The target is a mannose-6-phosphate isomerase of the cupin superfamily, from Actinomycetes, possibly represented here by a single domain. The binder is a nanobody.

Target sequence: MAYYFPGADGVERSFSGVTIRNLIAGPERTVSVAAVNLDGVHPPSISKLSDRAYYIIHGEVEVTVGSETFVASSGDAVFVPKTTRHSLVGKAEYVVVNVPPFDPSAEEAAD

Starting nanobody: EVQLVESGGGLVQPGRSLTLSCAASGFTVDNFLMTWYRQAPGKQRELVAFIYRRITSYADSVKGRFTISRDNAKNSIYLQMNSLRPEDTALYYCAAIDPDKATFDNPGEYWGQGTQVTVSS

Predicted complex (target, then binder):
Amino acid sequence: MAYYFPGADGVERSFSGVTIRNLIAGPERTVSVAAVNLDGVHPPSISKLSDRAYYIIHGEVEVTVGSETFVASSGDAVFVPKTTRHSLVGKAEYVVVNVPPFDPSAEEAAD
Amino acid sequence: EVQLVESGGGLVQPGRSLTLSCAASGFTVDNFLMTWYRQAPGKQRELVAFIYRRITSYADSVKGRFTISRDNAKNSIYLQMNSLRPEDTALYYCAAIDPDKATFDNPGEYWGQGTQVTVSS
């Protein structure tokens, strides 16, 4: 089991204004970690599986979690419980942690 | 019916300024992510700036020179372009996304027809 994940080795995926670099992934672990650059909209979504935590490295995003909306900036953290609708809009670099690990099949688009 | 109408493009000399306007109808600009894009011949369309409520974002190539703004009473956004350079020559588009209806597969962009900006000595 690897313990060290160089950022340069992260697998990068981009779609719309979201660029995701997966750093710690896979079902064999209890947690996943990705670095994200957002320049636009992270659409409304729901994880049916994972609690999710965001830590903002740089920038500013308006975050909606359930019925609450707030602006998060550098150094702030945001918790999103599983089954809870959330979205992010803005320009920021952040880390996202999922417990248990991110599983794309457990993601649901939210109206 | 959603419509976006850009105006204000033209031919200008390097170092001069130009203001682009985008008038929107069919939705409220304050509730949408409003974006200026540009596309030069033979190049990919690139994001220039966006505004969403109190958040703004700029491409690195225009920071300090361009300013995006919104006038809710006129349901319009603007792009103030200062210190224009030949590489700013492009067709500039206004675009809009409803953040509450966007998906990763389909952001649901609405587009204007574009307004040409030509910076030439």
């Amino acid at each position: 089991m690897a313990y060290y994940f160089p950022g340069a080795d992260g697998v990068e995926r981009s779609f719309s204004g979201v660029t995701i670099r997966n750093l710690i992934a896979g079902p064999e672990r209890t947690v996943s970690v990705a670095a994200v650059n957002l320049d636009g909209v992270h659409p409304p979504s729901i994880s049916k599986l994972s609690d999710r935590a965001y830590y903002i490295i740089h920038g500013e995003v308006e975050v909606t979690v359930g019925s609450e909306t707030f602006v998060a900036s550098s150094g702030d953290a945001v918790f999103v419980p599983k089954t809870t609708r959330h979205s992010l809009v803005g320009k920021a670099e952040y880390v996202v942690v999922n417990v248990p690990p991110f599983d794309p099949s457990a993601e649901e688009a939210a109206d | 019916e959603v419509q976006l109408v850009e105006s204000g493009g033209g031919l200008v000399q390097p170092g001069r300024s130009l203001t682009l306007s985008c008038a929107a109808s069919g939705f409220t600009v304050d509730n949408f992510l409003m974006t200026w894009y540009r596309q030069a011949p033979g190049k990919q369309r690139e994001l220039v700036a966006f505004i969403y409520r109190r958040i703004t974002s700029y491409a690195d190539s225009v920071k300090g020179r361009f300013t995006i703004s919104r006038d809710n009473a006129k349901n319009s956004i603007y792009l103030q372009m200062n210190s224009l350079r030949p590489e700013d020559t492009a067709l500039y588009y206004c675009a809009a996304i409803d953040p509450d209806k966007a998906t990763f597969d389909n952001p649901g962009e609405y587009w204007g027809q574009g307004t040409q900006v030509t910076v030439s000595s």

Numbering runs sequentially along each chain, without an antibody scheme. The target site spans strands, which supply F15, D39, E60 to E62, V71 and V89 to K91, and loops, which supply S16, G40 to P44 and R85. All structures and binding effects below come from computation rather than experiment. Each design changes the nanobody and is compared with the parent sequence, meaning the best design so far.

The first design is Y52->K/R53->K/F104->D. In CDR2, Y52 hydrogen-bonds to target E62 and touches target V89, while R53 forms a salt bridge with that same glutamate. In CDR3, F104 lies against target F15, V18, H42 and P43. Per the model, these changes probably lower affinity sharply. No reliable binding arrangement emerges; one plausible cause is a charged aspartate facing a largely nonpolar patch.

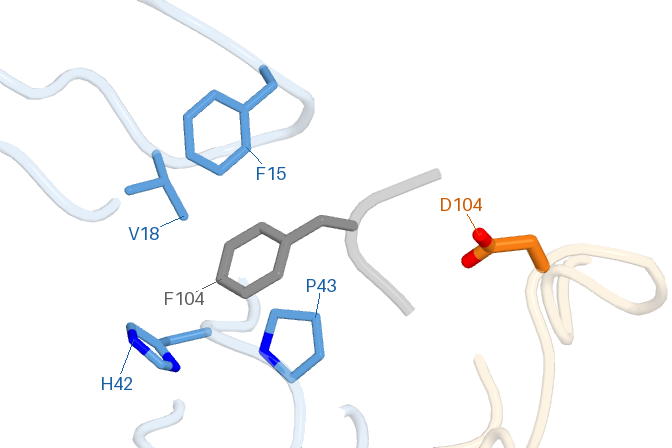
F104->D is overlaid on the parent pose, with the old side chain gray, the new one orange, and target F15, V18, H42 and P43 blue. Dashes in these pictures mark polar contacts in a single prediction; the discussion ignores those that don't recur across predictions.

In S57->K/D100->L/P107->S, the original S57 hydrogen-bonds to target D39 and touches target K91, D100 pairs with target R85, and P107 grazes target S16. Predicted binding is severely impaired, and the nanobody's placement becomes uncertain. Removing a salt bridge and putting lysine beside a target lysine could both contribute.

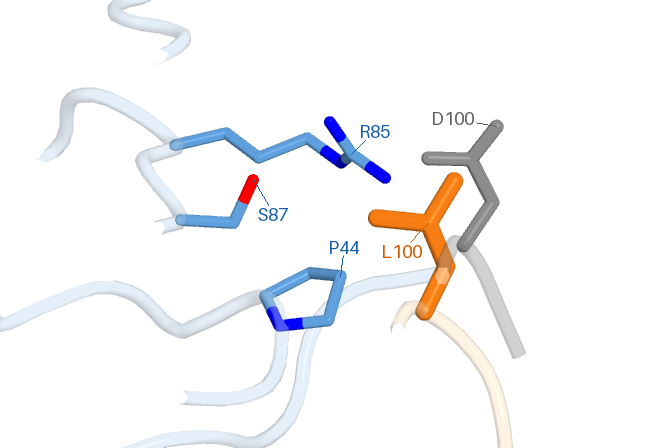
D100->L is overlaid on the parent pose near target P44, R85 and S87.

F50->L/I55->R/P107->A alters that proline along with two CDR2 residues: F50, which covers target D39, G40 and G90, and I55, which rests on target E60, V61, E62 and G90. Computed affinity stands far below that of the parent sequence. With no dependable complex to inspect, the loss cannot be assigned to one change.

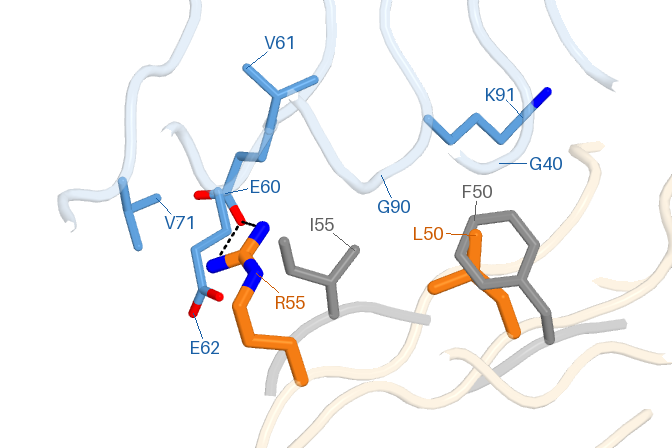
I55->R and F50->L appear with target G40, E60 to E62, V71, G90 and K91.

R53->H/D105->S/P107->L replaces the arginine paired with target E62, an aspartate with no steady partner, and the proline near target S16. The modelled interaction benefits, and this design becomes the parent sequence. H53 touches and hydrogen-bonds to target E62, while Y52 loses its own hydrogen bond there, and L107 settles against target S16. Better packing may explain the gain, though the changes share the credit.

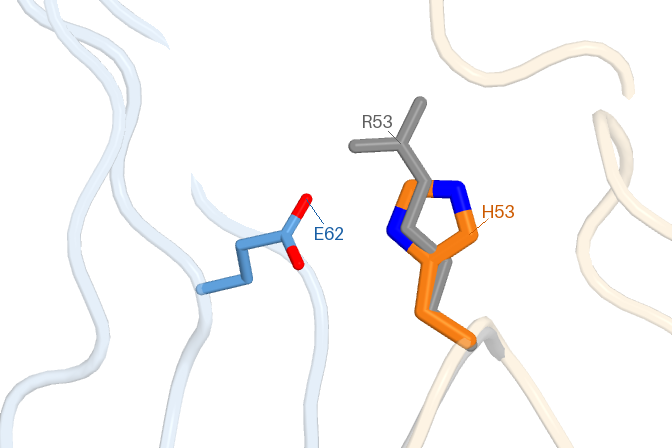
R53->H is shown beside target E62.

I55->F/F104->E/L107->D changes the isoleucine on target E60 to E62, the phenylalanine on target F15, H42 and P43, and the leucine on target S16. This binder is predicted to underperform the parent sequence badly, with no well-defined complex. Turning two hydrophobic contacts into acids is probably costly, and the ring at 55 may also fit poorly.

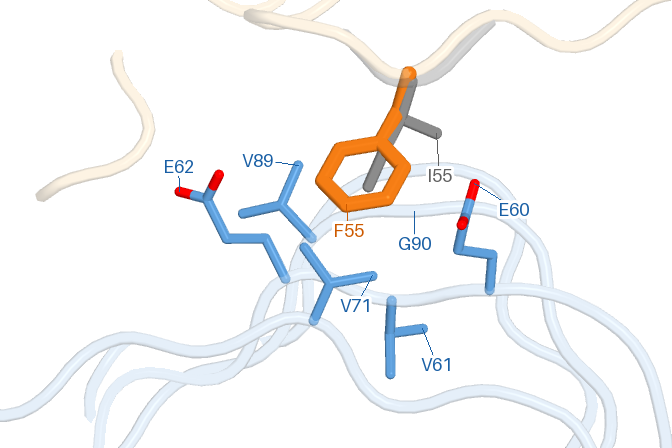
I55->F is overlaid on the parent pose among target E60 to E62, V71, V89 and G90.

In L33->D/S57->M/Y58->F, the CDR1 leucine starts on target G40 and V41, S57 contacts target D39 and K91, and Y58 brushes that lysine. All told, the variant is expected to bind much more weakly, and its position is unresolved. An aspartate against valine and the loss of serine's hydrogen bond are both candidate causes.

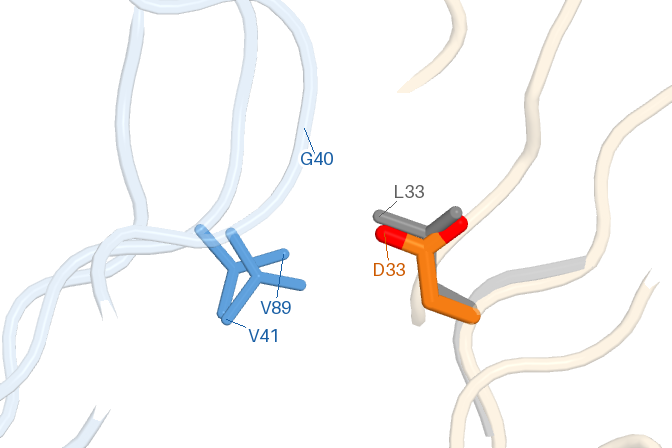
L33->D is overlaid on the parent pose near target G40, V41 and V89.

I55->H changes only the isoleucine lying along target E60, V61 and E62. Per the model, it probably lowers affinity greatly, leaving no trustworthy binding geometry. Despite its glutamates, this strand seems to prefer an aliphatic neighbor, perhaps because its backbone and side-chain carbons offer a packing surface.

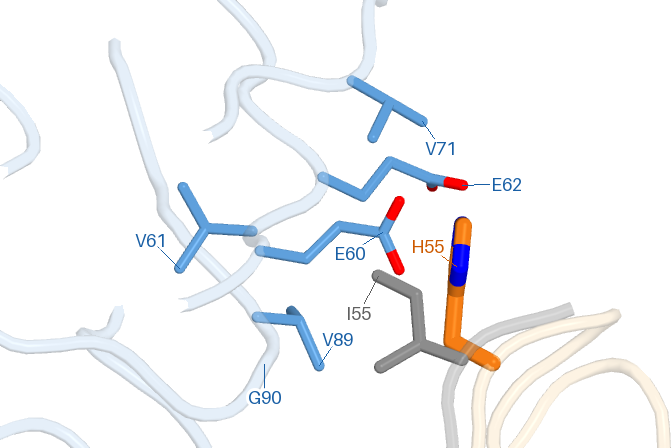
I55->H is overlaid on the parent pose beside target E60 to E62, V71, V89 and G90.

Y52->L replaces the tyrosine resting on target E62 and V89. Computed binding is heavily impaired, and the nanobody cannot be placed reliably. Hydrophobicity alone appears insufficient here, since leucine lacks tyrosine's reach, flat face and hydroxyl.

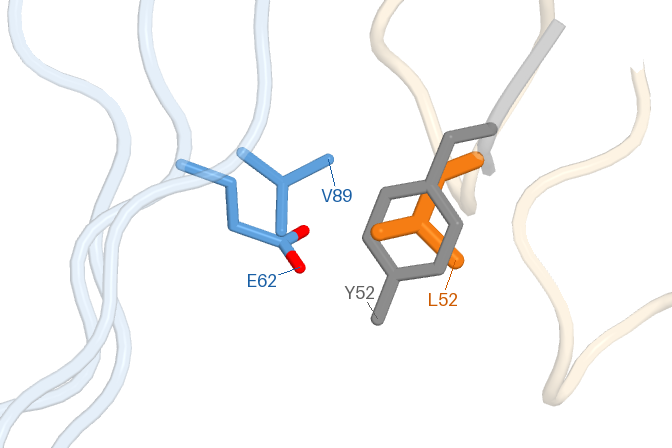
Y52->L appears with target E62 and V89.

In H53->F/D100->T/F104->L, the histidine hydrogen-bonds to target E62, the aspartate only skims target P44 and R85, and the phenylalanine meets target F15, H42 and P43. Predicted affinity stands far below that of the parent sequence. The new contacts are uncertain, but phenylalanine cannot supply the hydrogen bond at 53, and leucine may cover less surface at 104.

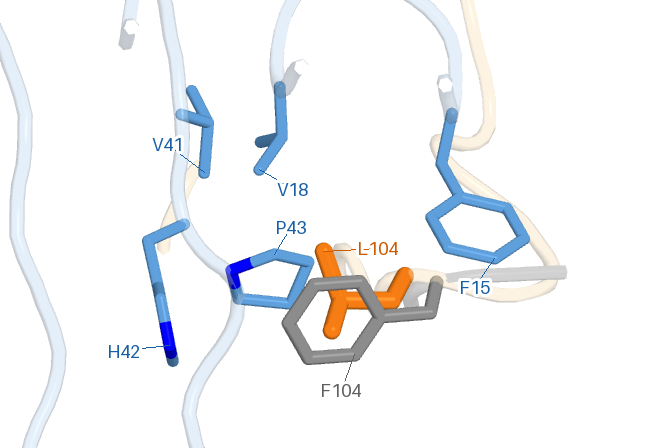
F104->L is overlaid on the parent pose among target F15, V18 and V41 to P43.

D30->S/L33->P/F104->Y involves an aspartate with no lasting contact, the leucine on target G40 and V41, and the ring on target F15, H42 and P43. The modelled interaction suffers greatly, and no convincing complex forms. Proline may distort CDR1, or the added hydroxyl may crowd the patch; this design cannot separate the two.

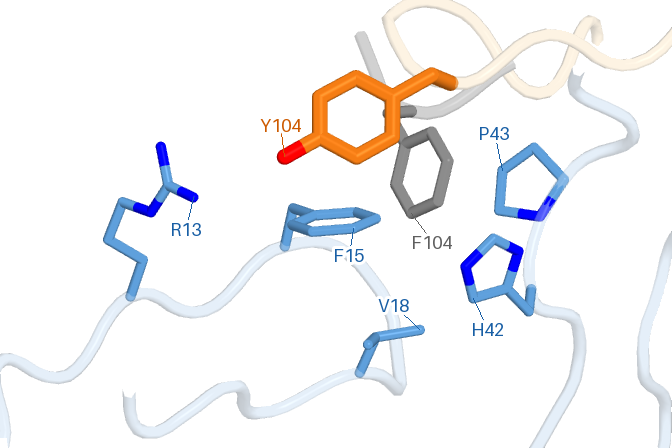
F104->Y is shown with target R13, F15, V18, H42 and P43.

F50->L, taken alone, replaces the ring spanning target D39, G40, G90 and K91. This binder is predicted to outperform the parent sequence, and the change is carried forward. L50 touches only target G90, but binder L33 now reaches target V89, framework L47 reaches target D39, and I55 reaches target V71. The smaller side chain probably lets its neighbors sit closer. The earlier loss with F50->L/I55->R/P107->A therefore likely arose from the other changes or from the combination.

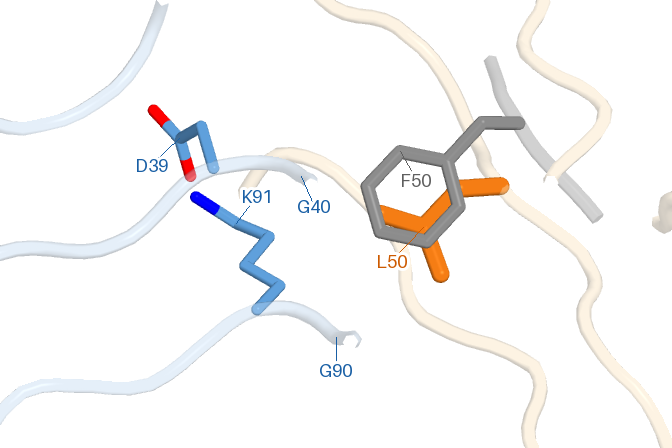
F50->L appears with target D39, G40, G90 and K91.

T28->S trims a CDR1 residue that makes no sustained contact with the target. All told, the variant is expected to bind about the same, and the parent sequence is kept. Serine finds no partner either, consistent with a position outside the interface.

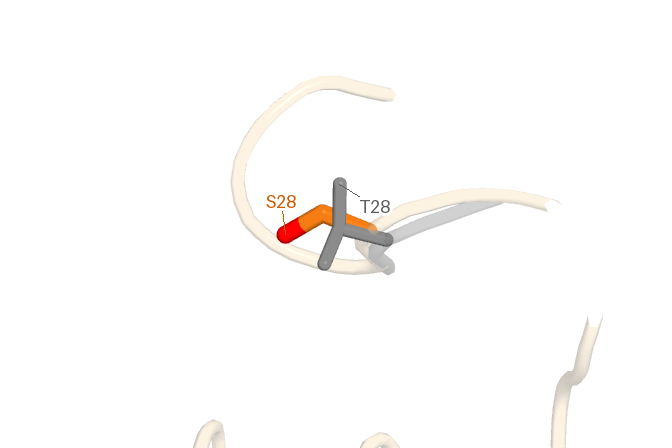
T28->S is shown with no target residue close enough to draw.

L50->N/Y52->F/L107->Y changes the side chains on target G90, on target E62 and V89, and on target S16, respectively. Per the model, affinity probably falls steeply, and the binding geometry is unclear. A polar residue at 50, a missing hydroxyl at 52 or extra bulk at 107 could be responsible.

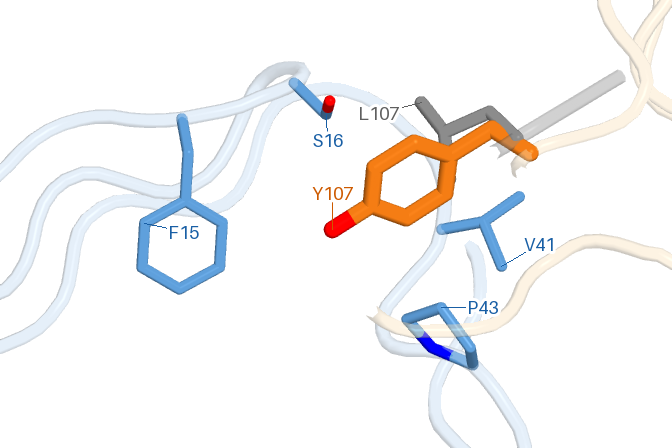
L107->Y is overlaid on the parent pose near target F15, S16, V41 and P43.

I55->H is now made in the parent sequence containing L50, where the isoleucine touches target V71 as well as E60 to E62. Predicted binding is again severely impaired, with no dependable placement. The same result in two backgrounds strengthens the inference that histidine cannot reproduce isoleucine's packing.

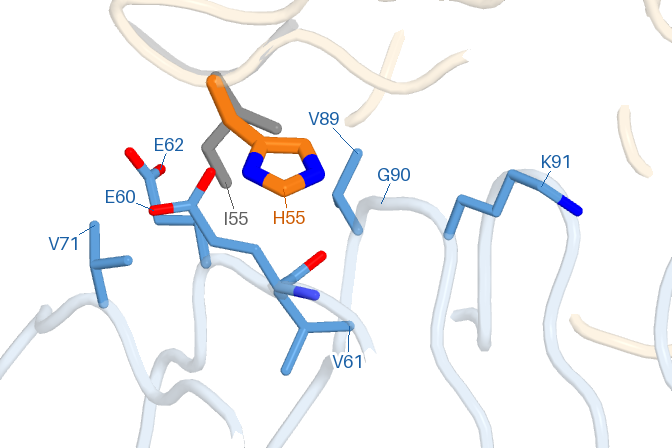
I55->H is overlaid on the parent pose among target E60 to E62, V71 and V89 to K91.

In T56->I/D100->E/E109->I, T56 grazes target E60, D100 lightly touches target P44 and R85, and E109 has no steady partner. Computed affinity stands above that of the parent sequence, so all three changes are kept. E100 forms a salt bridge with target R85 and L107 gains contact with target P43, while I56 stays marginal and I109 stays unengaged. Glutamate's extra reach is a plausible explanation, although it is not tested alone.

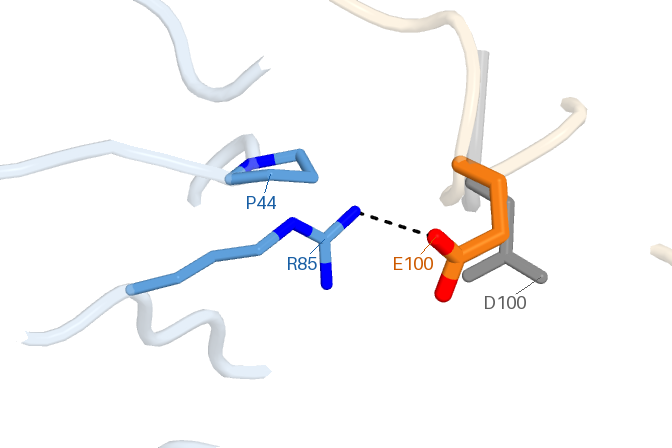
D100->E appears beside target P44 and R85.

H53->R/I56->T/E100->D restores three starting residues, replacing the histidine bonded to target E62, the isoleucine near target E60 and the glutamate paired with target R85. The modelled interaction suffers. R53 regains its salt bridge with target E62, but D100 makes only glancing contact with target P44 and R85. The recovered ion pair apparently does not make up for what is lost.

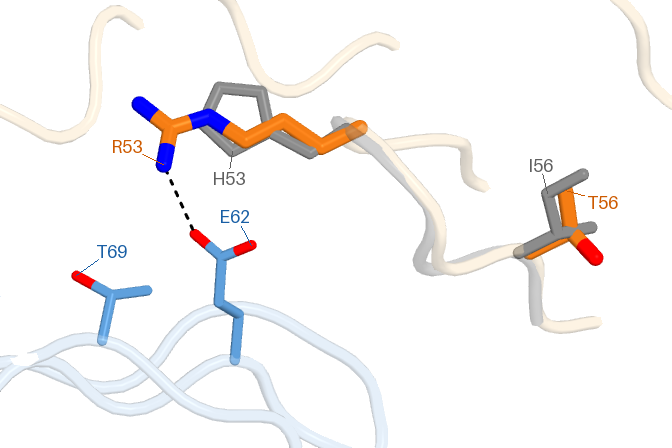
H53->R and I56->T are shown with target E62 and T69.

D30->S/H53->R/I109->P replaces the same histidine at target E62 and two residues without lasting target contacts. This binder is predicted to underperform the parent sequence by a wide margin and has no reliable placement. Contacts alone do not explain this, since arginine at 53 permits a complex in other designs; proline may disturb the shape of CDR3.

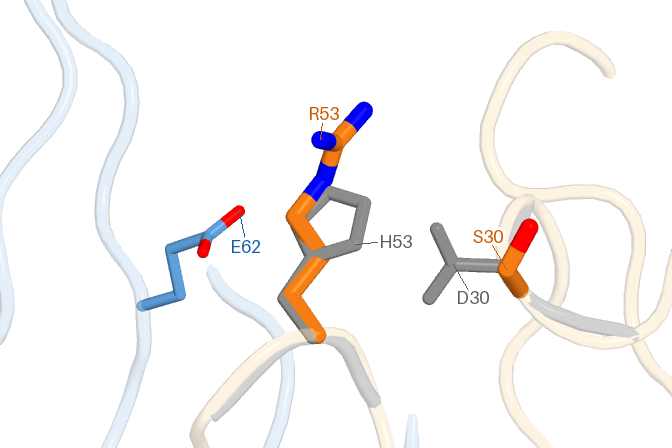
H53->R and D30->S are overlaid on the parent pose, with target E62 drawn.

The best design overall carries F50->L/R53->H/T56->I/D100->E/D105->S/P107->L/E109->I. It has a confidently modelled interface and is predicted to bind far better than the starting nanobody.

Final sequence: EVQLVESGGGLVQPGRSLTLSCAASGFTVDNFLMTWYRQAPGKQRELVALIYHRIISYADSVKGRFTISRDNAKNSIYLQMNSLRPEDTALYYCAAIDPEKATFSNLGIYWGQGTQVTVSS

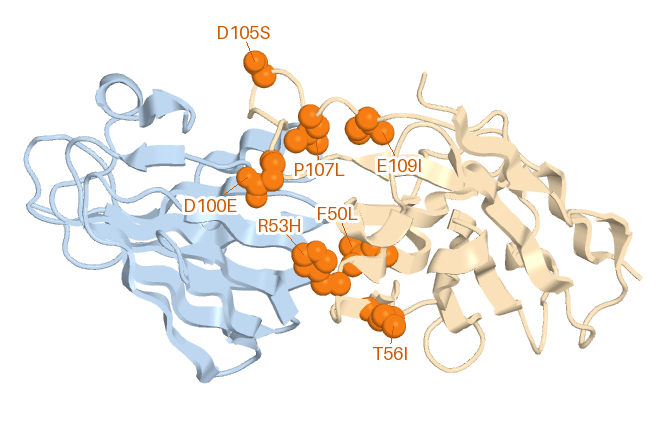
The whole final complex shows the target in pale blue and the nanobody in pale orange, with side chains that differ from the start as orange spheres.

For this target, the predictions favor broad nonpolar packing supported by two polar contacts: binder H53 hydrogen-bonding to target E62, and binder E100 reaching target R85. Both arrived alongside other changes, as did L107, which lies on target S16 and P43. The clearest evidence comes from single changes in CDR2, which favor leucine over phenylalanine at 50, tyrosine over leucine at 52, and isoleucine over histidine at 55. Combined changes suggest, less firmly, keeping leucine at 33 against target G40, V41 and V89, and phenylalanine at 104 against target F15, H42 and P43. The predictions argue against charged or polar replacements at these packing positions, and for caution with new prolines in the binding loops.